The target is the G domain of Era, a GTPase from Bordetella avium. The site is a largely hydrophobic patch formed by a helix and a neighboring strand, bordered by polar residues from a loop and a second helix. The binder is a nanobody.

Target sequence: RTGFVAIVGRPNVGKSTLTNALIGSKISIVSRKAQTTRHRIHGVLTREHEQFVFVDTPGFQTRHGGAMNRMMNRVVTQALADVDVVVHVVEAGKWSEGDAKLLPLLPKAERTILAISKIDALKSRDELFPFVAKIMAQHAYGAVVPVSATKNHQLDQLLEEIAQRLPE

Starting nanobody: QVQLVESGGGMVQPGGSLRLSCAASGFTFGDYSMSWVRRAPGKGPEWVSDILSKSGKTYYADSVKGRFTISRDNAKNTLYLQMNSLKPEDTALYYCVKRGFSGGVIKSSWGQGTQVTVSS

In silico complex, binder last:
């Protein structure tokens, strides 16, 4: 399976760290599907049965804390519709207006994964449940995966959830 | 195998009280954090309250804080929600939810819900 993956989130949630940890090595054989994309390719991860094409989508990479206007929101929404899977990254315990502003731009649940970053700062995994419950009340996700890029925690599980949603 | 059966719903006047119960079976109840979630007519799910399995620490949505109390009796495999000072806005289908991890992913199991109606 080969598919396009966008990783999105407000600044400073650990998005770049997570993306780099998932990609790891940059050397990959690029599939025909990846060669025909109109997105800028950030990196490619190839496994035995899957190829993950991580893309940079114009308008997702704002550096001004989600300072999007109505016109930019339409561009971002269309760009997200063009990828196979969107990973929405949120920092554990730190929900803000910057996170909430991304919700209307996200695809439907079956194409969207919530990744909770920086979980190594939590004293107990159980503290995730009320945090995640508040997020799930605002938007539906196909999976919720706690991760830590710096501790290399559950990156394989996140890739597995992405892989399940890639086209055959 | 996981079964969650809510009860205790009904009709009550504004300012009244109800106590919801959730009978749990098919898992080791004391090992799992539990939640109440409600769905008002024509709206999506709204989180109400959590109680954590290990610490017993409780969390509430701002809309119910001070009026609702979540509790559990692990010997009886039962989750409770005491609802006081009920308002028409509390009218909803109330679900008992088991929270946990499966394969490292957060997974939830839901009951069928019990209806609470607050009206004059």

Numbering runs sequentially along each chain, not by an antibody scheme; here, residues numbered above 120 are the target's and the rest are the binder's. All structures and outcomes are computed, and none has been checked by experiment.

At the start, CDR3 lays F101 and I106 against the target's F129 and P146, while CDR2 sits by D126 and P130. Each trial modifies the best design so far, the incumbent.

## Trial 1: positions 59 and 101

Provided Y to I at position 59 and F to E at position 101 are both present, the binder's predicted hold loosens greatly. In the incumbent, Y59 rests on P130, and F101 on R125, L128, F129 and P146. The variant cannot be placed reliably. A charge among hydrophobic residues is a plausible cause, but neither change is tested alone.

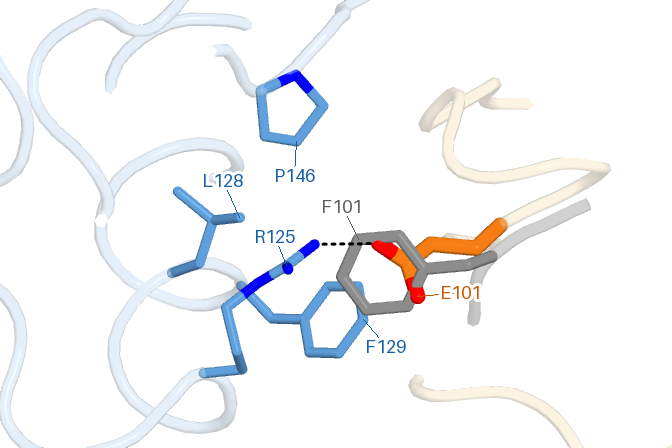
F to E at position 101, with the old side chain gray, the new one orange, and target residues R125, L128, F129 and P146 blue. Each close-up shows one of several predicted models, with close polar atoms joined by dashes; the text goes by what most predictions agree on, which may be fewer bonds.

## Trial 2: positions 53 and 101

Judged against the incumbent, S to G at position 53 with F to W at position 101 leaves predicted binding about the same. Glycine gives up serine's hydrogen bond to D126, while tryptophan meets the same residues as phenylalanine. This patch seems to accept a larger aromatic ring, but the starting design stays.

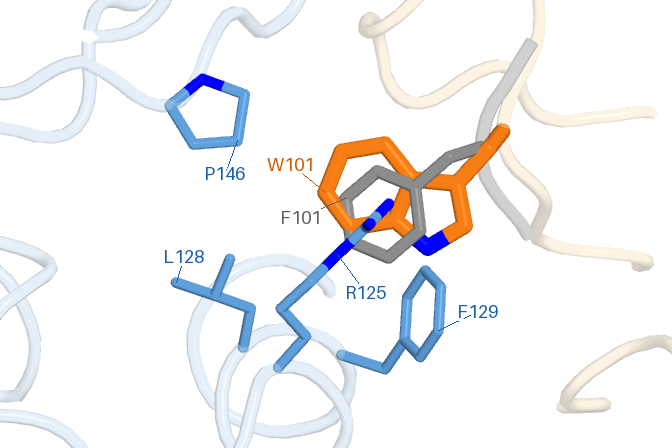
F to W at position 101, beside target R125, L128, F129 and P146.

## Trial 3: positions 52 and 99

L to N at position 52 with R to L at position 99 is predicted to improve binding greatly. L52 lay against D126 and E127; N52 hydrogen-bonds to D126, and S55 replaces S53 as another partner for that acid. In CDR3, L99 keeps arginine's contact with F129 and adds A133. Both changes make chemical sense, placing an amide by an acid and a hydrocarbon on a nonpolar helix face. Both are carried forward.

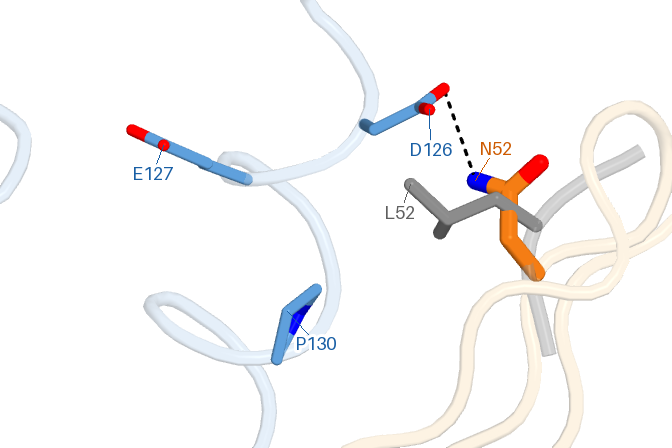
L to N at position 52, beside target D126, E127 and P130.

## Trial 4: position 105

For V to L at position 105, the computed effect on binding is neutral. This CDR3 residue stays against Q157 and E161 and exchanges A143 for V145, apparently an even trade. The incumbent keeps valine.

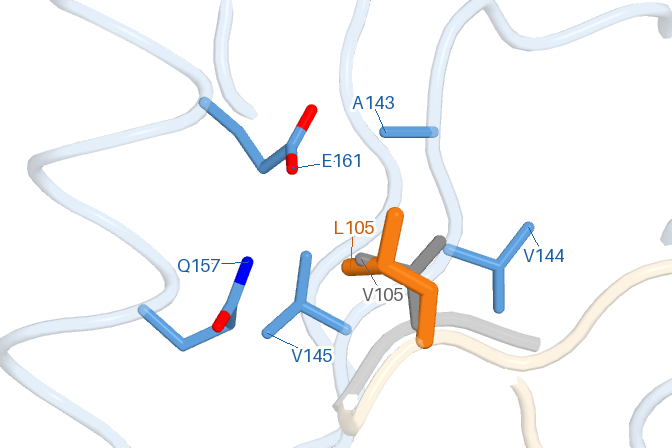
V to L at position 105, beside target A143, V145, Q157 and E161.

## Trial 5: positions 59 and 106

With Y to R at position 59 and I to M at position 106, the modelled grip weakens sharply. Beforehand, Y59 covers P130, and I106 nestles among L128, F129, V132, V144 and P146, its backbone hydrogen-bonded to that of V144. No dependable pose emerges afterward. The more flexible side chains may fit poorly, though their effects cannot be separated.

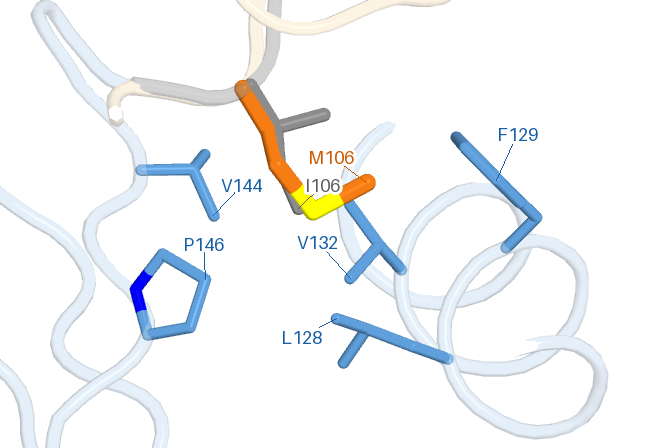
I to M at position 106, among target L128, F129, V132, V144 and P146.

## Trial 6: positions 52 and 107

Compared with the incumbent, N to L at position 52 with K to R at position 107 brings no real change in predicted binding. Leucine touches D126 and P130, but the hydrogen bonds from N52 and S55 to D126 disappear. K107 only grazes G142, and arginine finds no lasting partner. Neither change is kept.

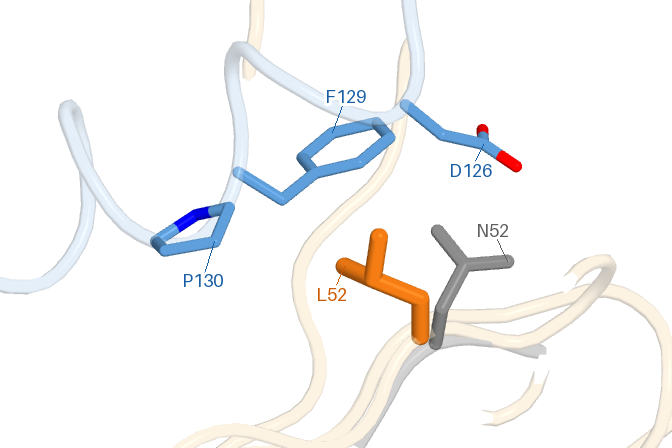
N to L at position 52, beside target D126, F129 and P130.

## Trial 7: position 99

L to I at position 99 is expected to improve binding slightly. Isoleucine retains F129 and A133 and also reaches V132. Branching nearer the backbone may suit this helix face a little better, and I99 joins the incumbent.

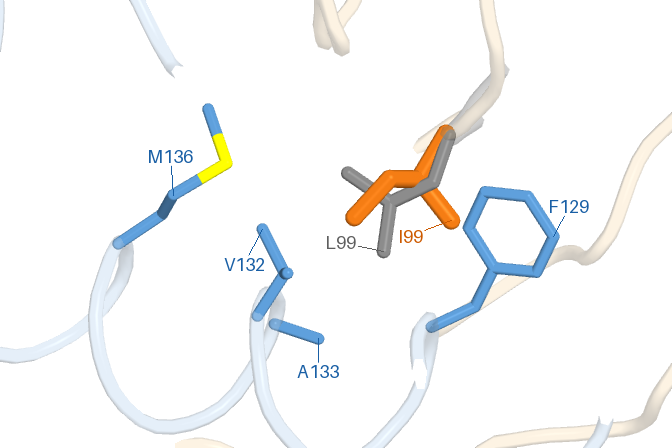
L to I at position 99, beside target F129, V132, A133 and M136.

## Trial 8: positions 52 and 55

For N to L at position 52 with S to N at position 55, the predicted effect is unfavorable. Leucine again adds P130 to the contact with D126, while N55 loses serine's hydrogen bond to D126 and makes no stable contact. F101 and I106 also slip off L128.

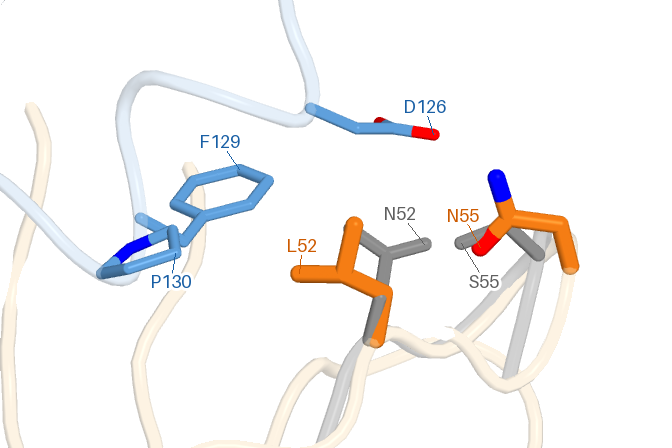
N to L at position 52 and S to N at position 55, beside target D126, F129 and P130.

## Trial 9: position 52

With N to L at position 52 alone, the predicted hold stays about level. Leucine touches D126 and P130, S55 loses its hydrogen bond, and the incumbent keeps N52. This points to N55 as the liability in trial 8, for some reason beyond that lost bond. It also suggests that position 99 supplies much of the gain in trial 3.

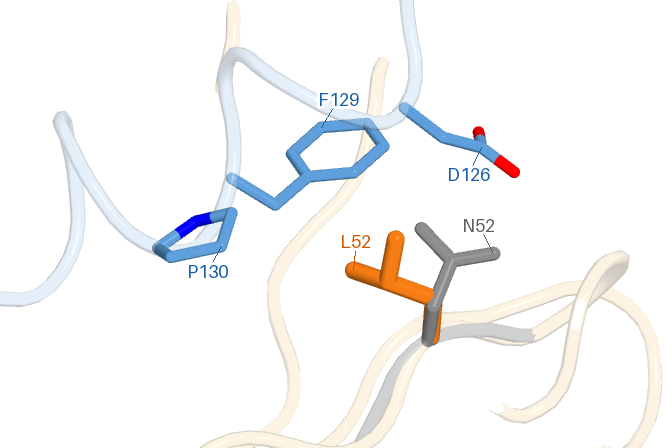
N to L at position 52, with target D126, F129 and P130.

## Trial 10: positions 59 and 106

Against the incumbent, Y to H at position 59 with I to F at position 106 diminishes predicted binding. Both new residues keep their predecessors' partners, including the backbone bond to V144, so their own contacts do not explain the result. Farther away, N52 and S55 let go of D126, perhaps because the binder shifts.

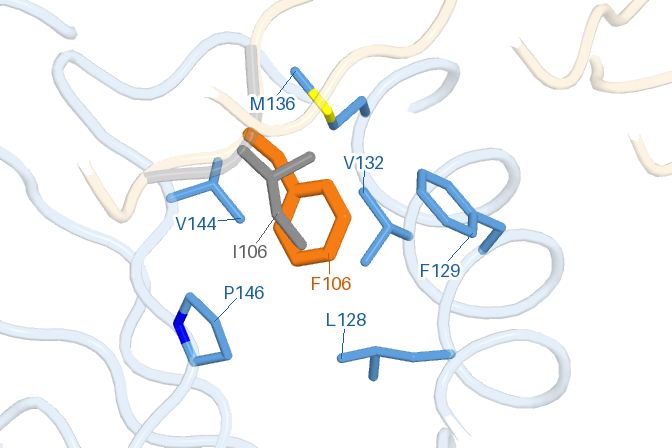
I to F at position 106, among target L128, F129, V132, V144 and P146.

## Trial 11: position 99

I to F at position 99 is predicted to impair binding. The ring keeps F129 and A133 but trades V132 for M136, while S55 loses D126 and F101 loses L128. Being hydrophobic is apparently not enough here; the ring may be too bulky.

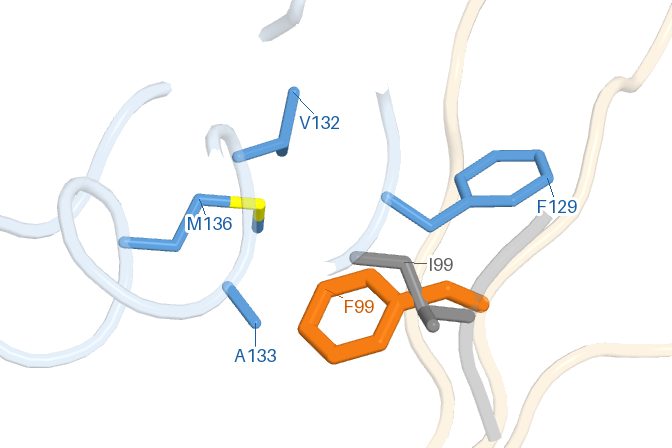
I to F at position 99, beside target F129, V132, A133 and M136.

## Trial 12: positions 52 and 99

For N to L at position 52 with I to L at position 99, the modelled effect is neutral. L52 gains P130, and L99 gives up V132. The incumbent stands, though isoleucine's advantage over leucine looks small.

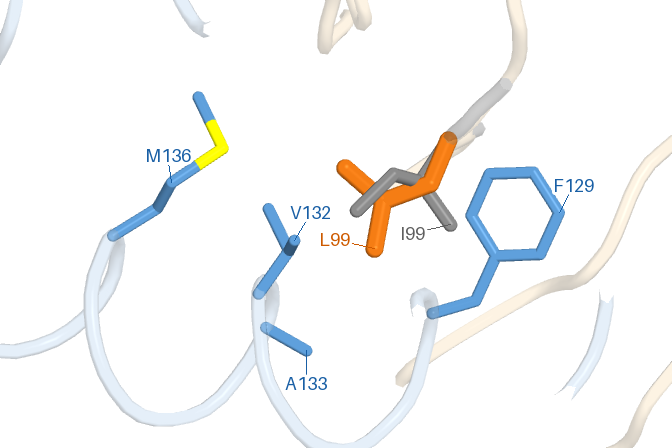
I to L at position 99, beside target F129, V132, A133 and M136.

## Trial 13: positions 50 and 108

Given D to F at position 50 and S to Y at position 108, the predicted hold loosens greatly. In CDR2, F50 adds F129 to aspartate's contact with P130. Where S108 only brushed M136, Y108 lies against it and hydrogen-bonds to the backbone of Y141. Yet S33 loses F129, N52 loses D126 and I99 loses A133. One or both rings may gain contacts by displacing better ones.

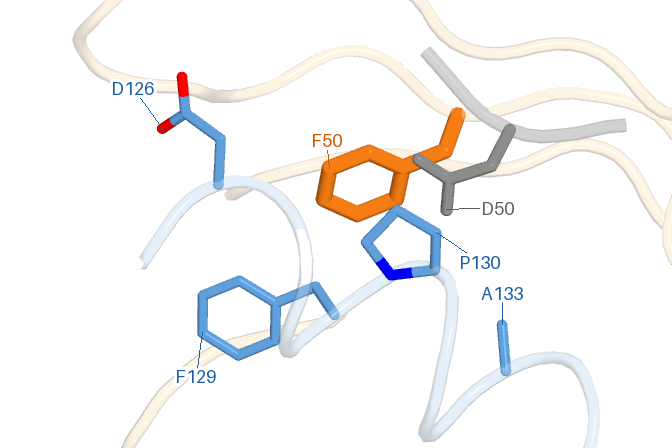
D to F at position 50, beside target D126, F129, P130 and A133.

## Trial 14: positions 105 and 108

Judged against the incumbent, V to L at position 105 with S to Q at position 108 confers improved predicted binding. L105 adds V145 to Q157 and E161, and glutamine turns a glancing contact with M136 into real packing. Since L105 alone is neutral in trial 4, on an earlier incumbent, the gain plausibly comes from Q108 or the combination. Both are carried forward.

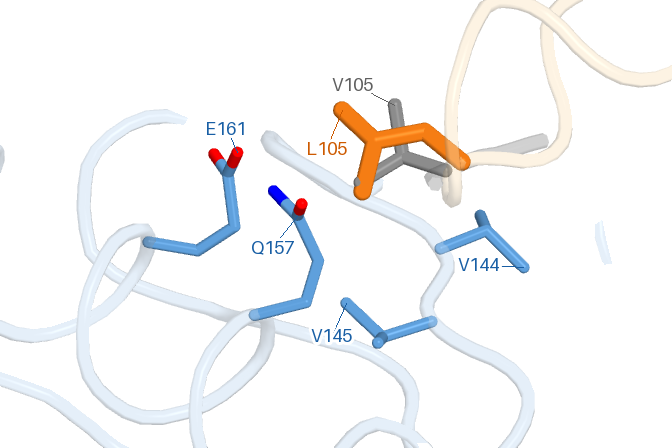
V to L at position 105, beside target V144, V145, Q157 and E161.

## Trial 15: positions 99 and 108

I to L at position 99 with Q to P at position 108 is expected to impair binding severely. L99 retains only F129, and although P108 still meets M136, D50 loses P130 and I106 loses L128. Leucine is tolerated at 99 in earlier trials, so the likelier cause is proline constraining the CDR3 backbone.

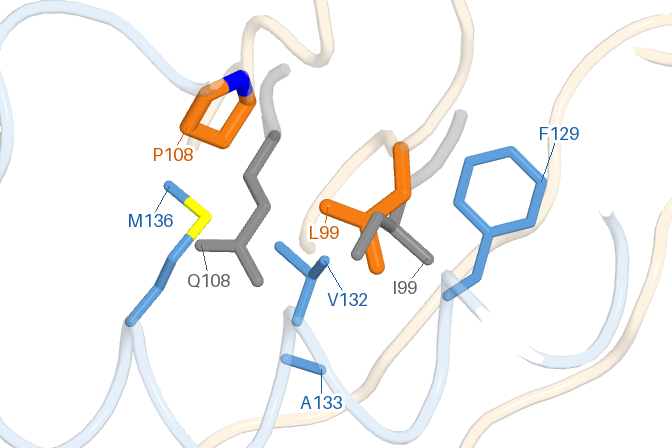
I to L at position 99 and Q to P at position 108, beside target F129, V132, A133 and M136.

## What the predictions favor

The best design comes from trial 14. It carries N52, I99, L105 and Q108, has a confidently modelled interface, and is predicted to bind far better than the start.

Final nanobody: QVQLVESGGGMVQPGGSLRLSCAASGFTFGDYSMSWVRRAPGKGPEWVSDINSKSGKTYYADSVKGRFTISRDNAKNTLYLQMNSLKPEDTALYYCVKIGFSGGLIKQSWGQGTQVTVSS

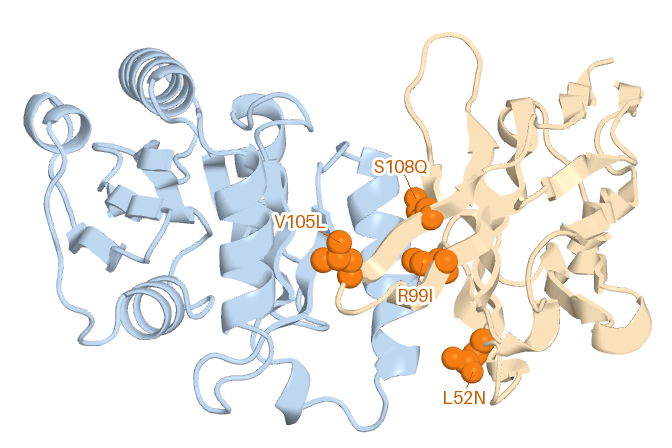
The final complex, with the target pale blue, the binder pale orange, and side chains that differ from the start as orange spheres.

The predictions favor a hydrophobic CDR3 core around the target's F129. That means a medium aliphatic residue at 99, with isoleucine narrowly preferred, an aromatic ring at 101, and isoleucine at 106, where the backbone pairs with V144. Beside this core, L105 and Q108 together extend the packing over V145 and M136. In CDR2, position 52 accepts asparagine or leucine near D126, while 55 appears to prefer serine to asparagine. Y59 is best left on P130, although it is never changed alone.

The predictions disfavor phenylalanine, and probably arginine, at 99. Paired changes also warn, less directly, against an acid at 101, methionine or phenylalanine at 106, proline at 108, and large rings at 50 and 108 together.